# DUF4258 domain-containing protein: antibody Fv design

Target, DUF4258 domain-containing protein (Candidatus Woesearchaeota archaeon): MIEISVHARVAMSEDGISEEEINMCLERGELEIKQLVQEEMRYGKQLEFKDKTIMVIYTYRKEGTRVITAYLIRRKKWQQNK

Starting design, an antibody Fv (H: marks its heavy chain, L: its light chain, each numbered sequentially; residues without a prefix are the target's): VH: QVQLQESGPGLVKPSETLSLTCTVSGGSISNSYMLWGWIRQPPGKGLEWIGSIYSSGSANYNPSLKSRVTISVDTSKNQFSLKMNSMTAADTAVYYCAREFVGPVDPDSGRYTTVPTYWGQGTLVTVSS VL: QSALTQPPSVSGAPGQRVAISCTGSSANIGADNGVHWYQQLPRTAPKLLIYGKNFLRSGVPDRFSGSQSGTSASLVITGLQPEDEADYFCQSEDSSLDAVVFGTGTKVTVL

In silico complex, binder last:
């Protein structure tokens, strides 16, 4: 069972990330990171779509996966690139 | 799942050009959000970043090496390469290729940083006459 | 500054806590550009342990942690294990050079 937090839904709306994209990332994404926050281990999966790449931050709870937040991966613009 | 493998000559003569290739498997080099980088390590010493490139061809280089380094991408072969001119004994090192992504420094920060997450095994390049 | 400074070596007995410092400048760590940490076992490529403020790479034990303050950063290993014997490198970005910079490396010895 996948539960999307209120914070995650706000972040999704701000970045134009759909619930379907979240589910696809959790299913097919590459596990890139984990982070301990307030004694809870969080994990980050990354998935590339046609026009964007997203990172989904989630944790495991007794009843399933809880999505904590999600955001777009950005490109770096170099200050001195010529 | 992503794997990187360096290939190229292990011996280069002084003043000649080094040419290395990194072959990417288990993932696509065409991802427009990933950086593809080269890092080197002289024997028994630390790491030195050489440069990184997007599949678009947009690249950035270590200022101390920029005048003699070119990195390029061949998306049809799922490869990227390093050319370094005017090699000297000081350039003897293990050369690594890497996949890098741009991620947040902190979940609450608007600041982003480059993270080499997957590395090749490395290939030793010796510069000797 | 083209390199971040680390102590050449630190040591500890199994179960102990060790800390590895990484000292930079206002152009890199002091610019809040984040600090990454790598473990390098003999004759192998560096392995990312921690990136940014405290994002552990998948598969890394939570006895590894990172912190930064001012122009410096620290990697802490608690509950030191024999398999932790390796070289450790820090990394940041230097805003003035527009470049990635690595630390000088620290050998951790498990006694």
């Amino acid at each position: 069972m996948i539960e999307i937090s209120v914070h995650a839904r706000v972040a999704m709306s701000e970045d134009g990330i759909s619930e379907e994209e979240i589910n696809m990332c959790l299913e097919r994404g590459e596990l890139e990171i984990k982070q301990l926050v307030q004694e809870e281990m969080r994990y980050g999966k990354q998935l590339e779509f046609k026009d964007k790449t997203i990172m989904v931050i989630y944790t495991y709870r007794k009843e399933g996966t809880r999505v904590i937040t999600a955001y777009l991966i950005r490109r770096k613009k170099w200050q001195q690139n010529k | 799942q992503v794997q990187l493998q360096e290939s190229g000559p292990g011996l280069v003569k002084p003043s000649e050009t080094l040419s290395l290739t990194c072959t990417v498997s288990g993932g696509s080099i065409s991802n427009s959000y990933m950086l593809w980088g080269w890092i080197r390590q002289p024997p028994g010493k630390g790491l030195e970043w050489i440069g990184s490139i997007y599949s678009s061809g947009s690249a950035n280089y270590n200022p101390s090496l920029k005048s003699r380094v070119t990195i390029s991408v061949d998306t049809s072969k799922n490869q990227f390469s390093l050319k370094m001119n005017s090699m000297t004994a000081a350039d003897t090192a293990v050369y690594y290729c890497a996949r890098e992504f741009v991620g947040p420094v902190d979940p609450d920060s608007g600041r982003y940083t480059t993270v080499p997450t997957y590395w090749g095994q490395g290939t030793l390049v010796t510069v000797s006459s | 500054q083209s390199a971040l400074t680390q102590p050449p070596s630190v040591s500890g007995a199994p179960g102990q806590r060790v800390a590895i410092s990484c000292t930079g400048s206002s152009a890199n760590i002091g610019a809040d550009n984040g600090v990454h940490w790598y473990q390098q076992l003999p004759r192998t490529a560096p392995k990312l342990l921690i990136y940014g403020k405290n994002f552990l790479r998948s598969g890394v034990p939570d006895r590894f942690s990172g912190s930064q303050s001012g122009t410096s950063a620290s990697l802490v290993i608690t509950g030191l294990q024999p398999e932790d014997e390796a070289d450790y490198f820090c990394q940041s970005e230097d805003s003035s050079l527009d470049a990635v910079v690595f630390g000088t490396g620290t050998k951790v010895t498990v006694l």

All structures and effects below are computed, not measured: each effect rests on how a structure prediction model scored the modelled interface.

## Light-chain loops and the edge of CDR-H2

The first variant carried two mutations, L:Leu56 to Tyr in CDR-L2 and L:Asp98 to His in CDR-L3. L:Leu56 lay against Lys34 and paired with it backbone to backbone, while the side chain of L:Asp98 hydrogen-bonded to the backbone of Gln79 and Gln80 beside Trp78. The calculation disfavored the pair, and the working design stayed as it was. The model settled on no reliable placement for the variant, so its new contacts are unknown. Tyr is much larger than Leu and may have crowded the strand at Lys34.

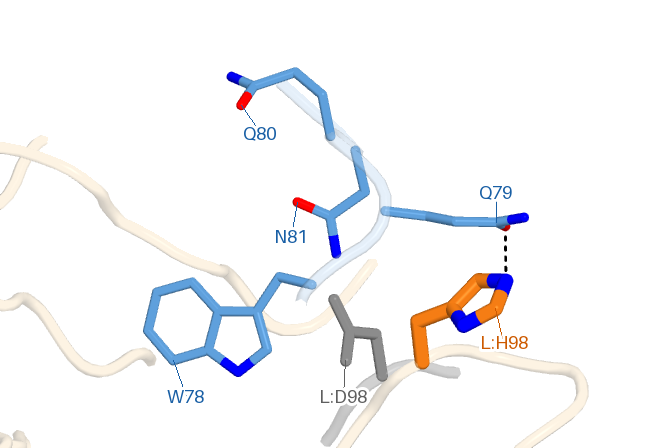
Close-up of L:Asp98 to His, with the old side chain in gray, the new one in orange and the target's Trp78, Gln79, Gln80 and Asn81 in blue. Only one of the repeated predictions is pictured each time, with dashes for its possible hydrogen bonds; the description keeps to bonds found in a majority of the models.

Next came L:Ser58 to Trp in CDR-L2 together with L:Glu93 to Gln in CDR-L3. L:Ser58 was a small residue resting on Leu31, and L:Glu93 formed a salt bridge with Lys76. This variant was predicted to impair binding and was dropped. Again the model gave no dependable pose. Gln is neutral, so loss of the charge attraction to Lys76 may have contributed.

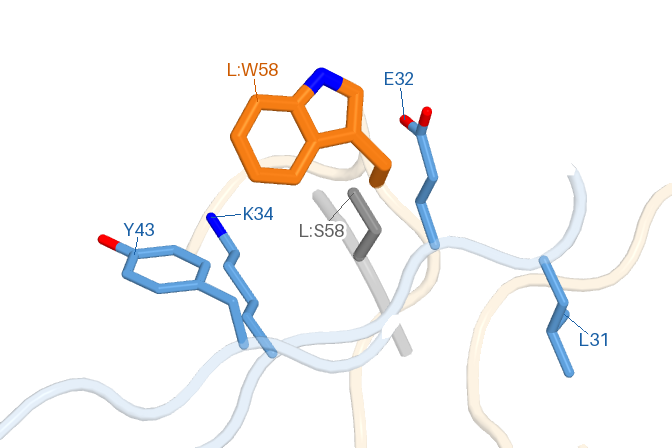
Close-up of L:Ser58 to Trp, with the target's Leu31, Glu32, Lys34 and Tyr43.

Another variant stayed within CDR-L2, joining L:Leu56 to Ile with L:Arg57 to Ser. L:Leu56 held the same place on Lys34 as before; L:Arg57 made only marginal contact with Glu32 and Lys34. The pair was predicted to be harmless, with no real change in either direction, and was not carried forward. L:Ile56 kept both the backbone pairing and the side-chain contact with Lys34, and L:Ser57 still made only light contact. Ile is about as large and as greasy as Leu, which probably explains why little changed.

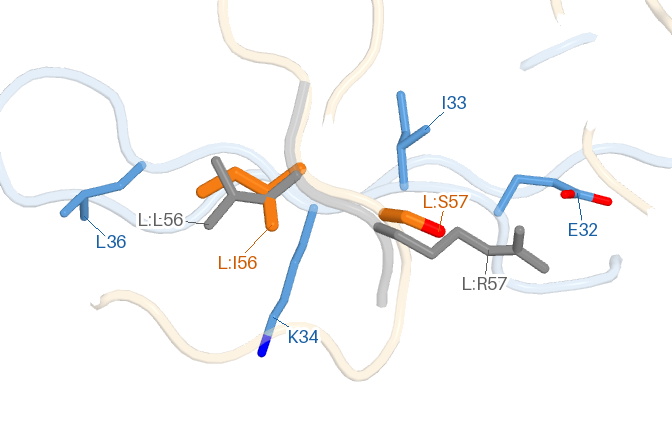
Close-up of L:Leu56 to Ile and L:Arg57 to Ser, with the target's Glu32, Ile33, Lys34 and Leu36.

On the heavy chain, H:Ala59 to Ser in CDR-H2 was combined with H:Thr114 to Val in CDR-H3. The backbone of H:Ala59 hydrogen-bonded to Asn81, and H:Thr114 only grazed Lys76. Predicted affinity fell, and the working design was kept. No trustworthy pose came out, and the earlier contacts do not explain the loss.

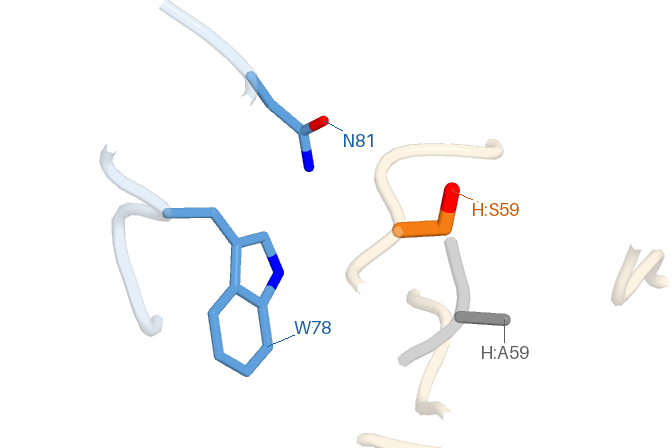
Close-up of H:Ala59 to Ser, with the target's Trp78 and Asn81.

## CDR-H3 against the strands, with CDR-L2 and CDR-L3

One variant paired H:Phe101 to Gln in CDR-H3 with L:Phe55 to Met in CDR-L2. H:Phe101 had slight contact with Glu32, Gln46 and Met55; L:Phe55 sat on Ile33 and Gln35. The calculation favored this variant, which became the working design. H:Gln101 hydrogen-bonded to Gln46, and L:Met55 kept both of its predecessor's neighbors. Elsewhere H:Arg99 gained a salt bridge with Glu48. A polar side chain opposite Gln46 is a likely part of the benefit, though the two mutations were not separated.

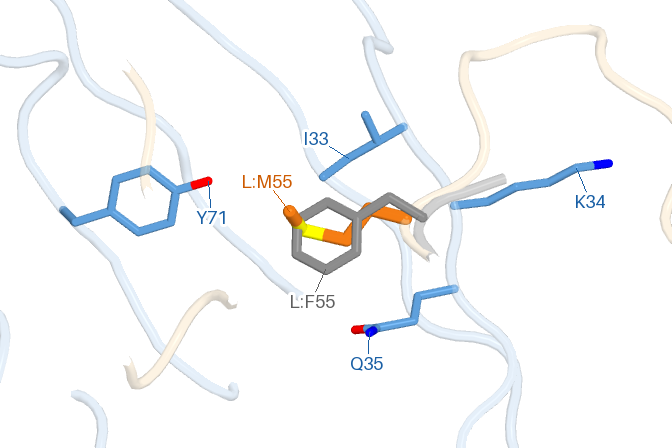
Close-up of L:Phe55 to Met, with the target's Ile33, Lys34, Gln35 and Tyr71.

From there, H:Pro104 to Arg in CDR-H3 was joined by L:Asp98 to Tyr in CDR-L3. H:Pro104 rested on Tyr71, while L:Asp98 touched Trp78 and its side chain hydrogen-bonded to the backbone of Gln79. Binding was predicted to improve, so both mutations were carried forward. H:Arg104 stayed on Tyr71, and L:Tyr98 lay against Gln79 without the former hydrogen bond. H:Tyr33 gained contact with Thr53 as H:Asn31 lost its hydrogen bond to Glu48. Contacts were exchanged more than added, so they do not clearly explain the gain.

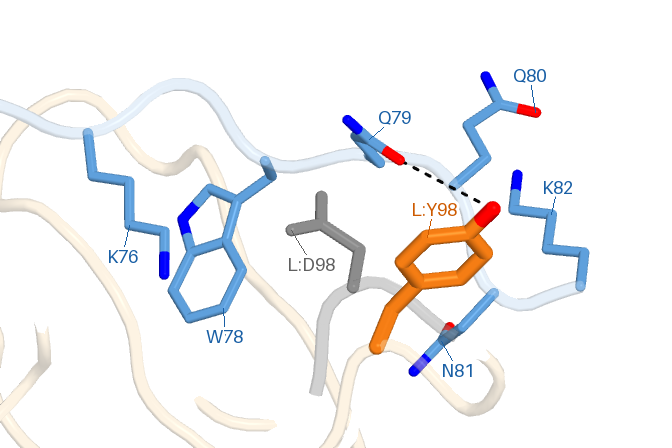
Close-up of L:Asp98 to Tyr, with the target's Lys76, Trp78, Gln79, Gln80, Asn81 and Lys82.

The following variant combined H:Thr114 to Ile with L:Tyr98 to Asp. H:Thr114 still only brushed Lys76, and L:Tyr98 covered Gln79. Together they were expected to hurt, and the working design did not change. H:Ile114 reached Trp78 and L:Asp98 recovered its hydrogen bond to the backbone of Gln79, but H:Tyr33 lost Thr53 and H:Ser52 lost Trp78. These contacts do not show which mutation was responsible.

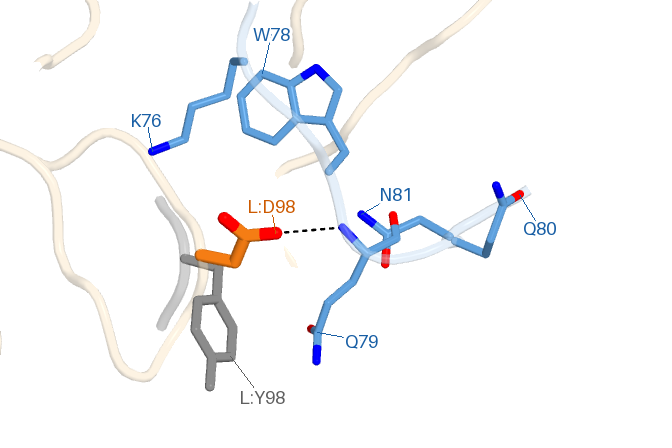
Close-up of L:Tyr98 to Asp, with the target's Lys76, Trp78, Gln79, Gln80 and Asn81.

## The Trp78 face and the Leu31–Glu32 edge

A triple variant brought H:Ser58 to Leu and H:Asn60 to Leu, both in CDR-H2, and L:Tyr98 to Arg. H:Ser58 lightly touched Arg75 and Trp78, H:Asn60 lay on Trp78, and L:Tyr98 on Gln79. Predicted affinity fell sharply, and none of the three was kept. The new leucines contacted Gln79, with H:Leu60 also on Lys76, and L:Arg98 moved onto Trp78; H:Leu35 lost its contact there. Adding a positive charge near Lys76 may have been part of the problem.

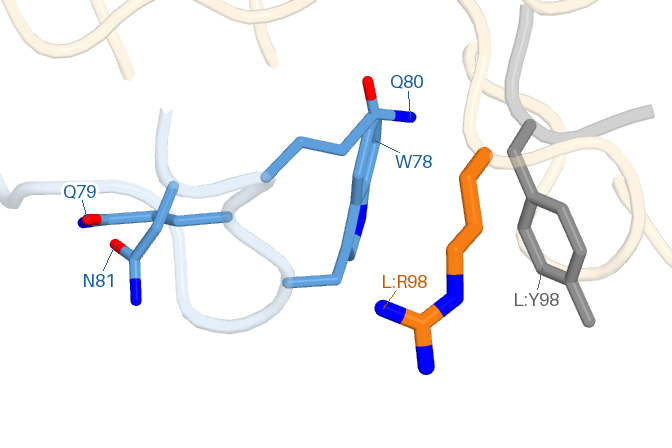
Close-up of L:Tyr98 to Arg, with the target's Trp78, Gln79, Gln80 and Asn81.

H:Tyr112 to Phe in CDR-H3 was then tried with L:Ser58 to Asp in CDR-L2. H:Tyr112 lay on Arg74 and hydrogen-bonded to it. L:Ser58 touched Leu31 and Glu32, paired with Glu32 through the backbone, and used its side chain to hydrogen-bond to the backbone of Leu31. The calculation strongly disfavored the change, and the working design remained. H:Phe112 kept only the contact with Arg74, and L:Asp58 lost the side-chain hydrogen bond. Repulsion between L:Asp58 and Glu32 is a plausible cause.

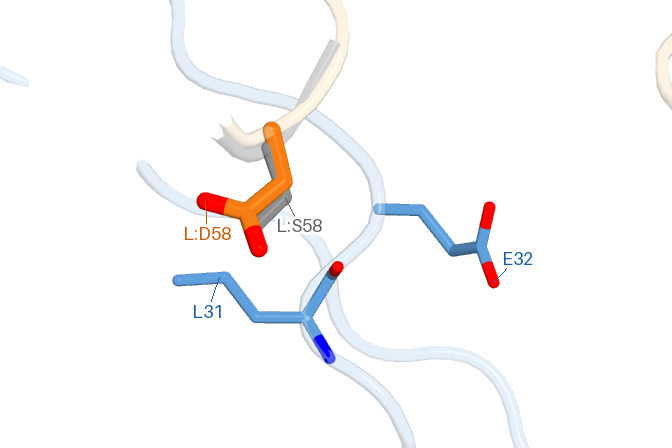
Close-up of L:Ser58 to Asp, with the target's Leu31 and Glu32.

L:Ser58 to Asp appeared again, this time with H:Leu35 to Ala in CDR-H1. H:Leu35 sat against Trp78, and L:Ser58 made the contacts just described. This variant too was predicted to be very harmful and was set aside. The model offered no reliable pose. Ala leaves much less greasy surface for Trp78, but L:Asp58 was also present, so the blame cannot be divided.

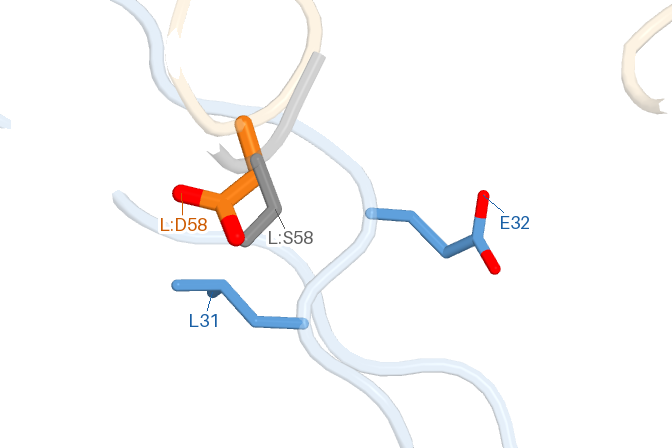
Close-up of L:Ser58 to Asp, with the target's Leu31 and Glu32.

Another triple variant contained H:Leu35 to Ile, H:Ser52 to Arg in CDR-H2 and H:Asp106 to Asn in CDR-H3. H:Leu35 and H:Ser52 both met Trp78; H:Asp106 hydrogen-bonded to Gln35. Binding was predicted to be greatly impaired, and the mutations were discarded. All three new residues kept those partners, yet the backbone pairing of H:Val102 with Arg74 and the hydrogen bond from H:Ser56 to Arg75 disappeared. The positive charge of H:Arg52, on a side of the target rich in Arg and Lys, may have contributed.

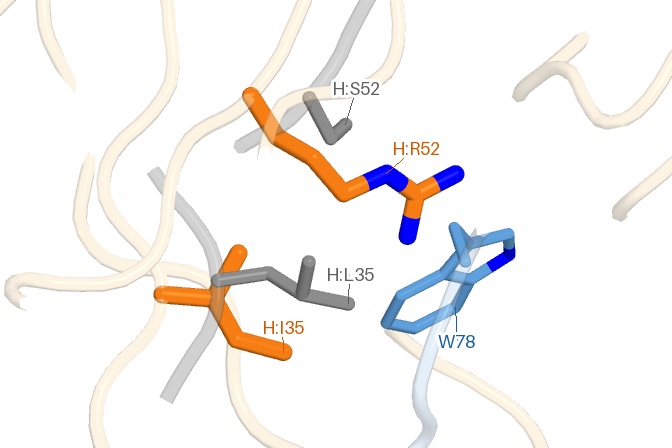
Close-up of H:Ser52 to Arg and H:Leu35 to Ile, with the target's Trp78.

## CDR-H3 core, CDR-H1 and the light-chain contacts

H:Gln101 to Leu was combined with L:Tyr98 to Asn. H:Gln101 hydrogen-bonded to Gln46 and lay on Ile73, while L:Tyr98 remained on Gln79. The pair was predicted to be severely harmful, leaving the working design in place. There was no dependable pose to inspect. The Leu side chain cannot hydrogen-bond to Gln46, a probable part of the loss.

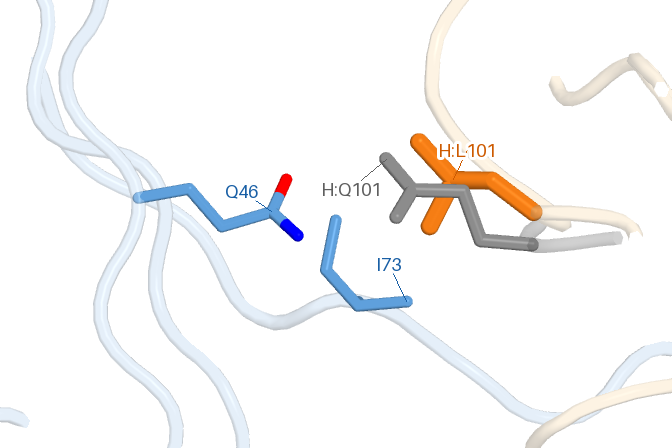
Close-up of H:Gln101 to Leu, the variant laid onto the earlier design's pose, with the target's Gln46 and Ile73.

H:Pro107 to Val in CDR-H3 was paired with L:Tyr98 to Asp. H:Pro107 covered Ile57, and L:Tyr98 touched Gln79. The calculation saw essentially no difference, and the working design was retained. H:Val107 still met Ile57, and L:Asp98 hydrogen-bonded to the backbone of Gln79 while touching Trp78. H:Tyr33 again lost Thr53, but H:Asn31 gained hydrogen bonds to Glu48 and Thr53. Val is also nonpolar, which may be why Ile57 accepted it.

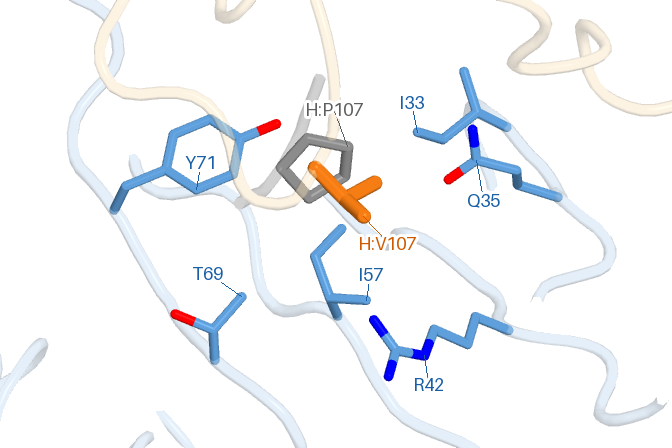
Close-up of H:Pro107 to Val, with the target's Ile33, Gln35, Arg42, Ile57, Thr69 and Tyr71.

A further variant joined H:Tyr33 to Asp in CDR-H1 with L:Ser58 to Asn and L:Tyr98 to Asp. H:Tyr33 lay across Lys52, Thr53 and Arg75 and hydrogen-bonded to Thr53. L:Ser58 kept its contacts at Leu31 and Glu32, and L:Tyr98 its place on Gln79. These changes were expected to help, and all three entered the working design. H:Asp33 hydrogen-bonded to both the side chain and the backbone of Thr53; L:Asn58 kept its backbone pairing with Glu32, and L:Asp98 bonded to the backbone of Gln79. An acidic residue near Lys52 and Arg75 probably suits H:33, although the mutations were not tested singly.

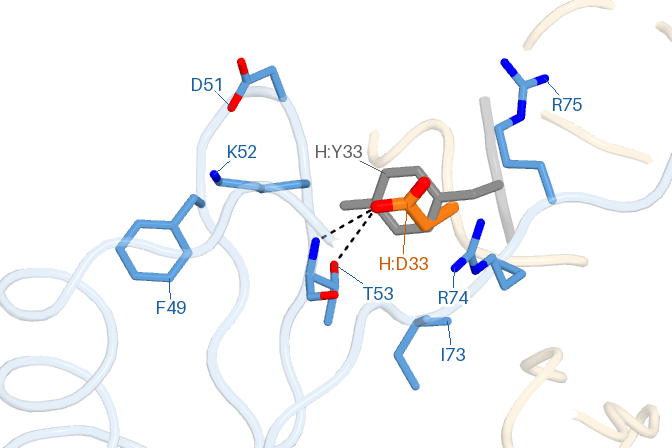
Close-up of H:Tyr33 to Asp, with the target's Phe49, Asp51, Lys52, Thr53, Ile73, Arg74 and Arg75.

L:Met55 to Phe was next, alongside L:Ser95 to Asn in CDR-L3. L:Met55 rested on Ile33 and Gln35; L:Ser95 had no lasting contact with the target. Predicted affinity declined, so the working design stood. L:Phe55 touched the same two residues, but CDR-H3 lost the contacts of H:Asp106 with Gln35, H:Pro107 with Ile57 and H:Asp108 with Arg42. The stiffer, bulkier Phe ring may fit less easily here than Met.

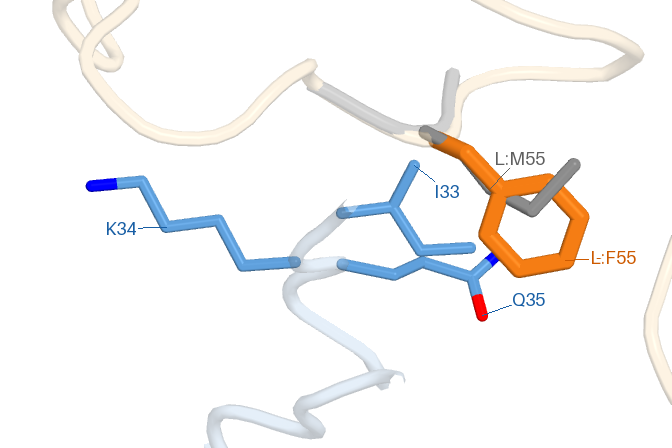
Close-up of L:Met55 to Phe, with the target's Ile33, Lys34 and Gln35.

H:Val102 to Thr was combined with H:Pro107 to Val, both in CDR-H3. H:Val102 paired with Arg74 backbone to backbone and lay on Arg74 and Lys76; H:Pro107 covered Ile57. The calculation turned heavily against the pair, and neither mutation was kept. H:Thr102 hydrogen-bonded to the backbone of Arg74 through its side chain instead, and H:Val107 spread over Gln35, Arg42 and Ile57, while H:Asp33 lost Thr53. Since H:Val107 had been harmless in another pairing, H:Thr102 is the likelier culprit, without proof.

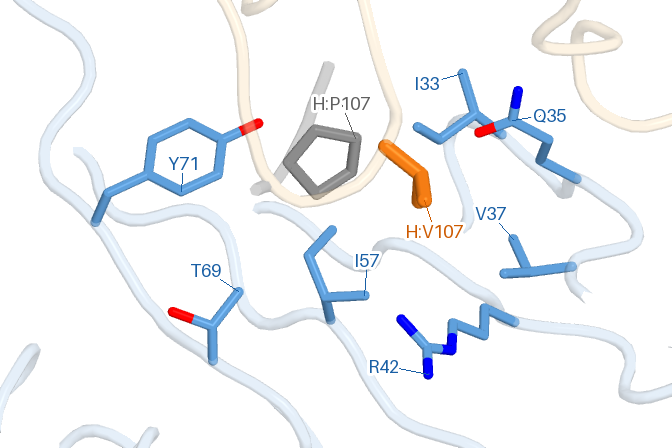
Close-up of H:Pro107 to Val, with the target's Ile33, Gln35, Val37, Arg42, Ile57, Thr69 and Tyr71.

## The final design

The best design overall was the variant that introduced H:Asp33, L:Asn58 and L:Asp98. It differs from the start by H:Asp33, H:Gln101, H:Arg104, L:Met55 and L:Asn58, and its predicted binding is far better.

Final design: VH: QVQLQESGPGLVKPSETLSLTCTVSGGSISNSDMLWGWIRQPPGKGLEWIGSIYSSGSANYNPSLKSRVTISVDTSKNQFSLKMNSMTAADTAVYYCAREQVGRVDPDSGRYTTVPTYWGQGTLVTVSS VL: QSALTQPPSVSGAPGQRVAISCTGSSANIGADNGVHWYQQLPRTAPKLLIYGKNMLRNGVPDRFSGSQSGTSASLVITGLQPEDEADYFCQSEDSSLDAVVFGTGTKVTVL

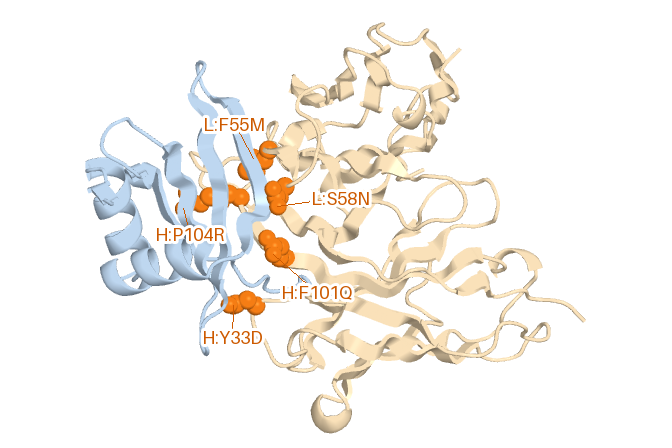
The whole final complex, with the target in pale blue, the binder in pale orange and the side chains that differ from the start as orange spheres.

## What this target wants from a binder

The predictions favor a heavy chain that meets Trp78 with a greasy H:Leu35; Ala and Ile there appeared only in variants with large losses, always with other mutations. At H:33, Asp suits Thr53 and its basic surroundings. In CDR-H3, H:Gln101 answers Gln46 better than a greasy residue seems to, H:Val102 is best left alone, and H:Arg104 is compatible with Tyr71. H:107 needs a nonpolar residue over Ile57, with Pro the safer choice.

On the light chain, L:55 favors flexible Met over Phe against Ile33 and Gln35. L:56 calls for a medium-sized greasy residue on Lys34. L:58, beside Glu32, should be small to medium and uncharged: Asn was accepted, while Asp and Trp came only with losses. L:Glu93 should keep its negative charge for Lys76. At L:98 both Asp and Tyr were accepted, whereas His, Asn and Arg appeared only in losing combinations.

What to avoid, as far as these bundled mutations can show, is negative charge beside Glu32, extra positive charge around Trp78 and Lys76, and greasy replacements where the target offers a polar partner.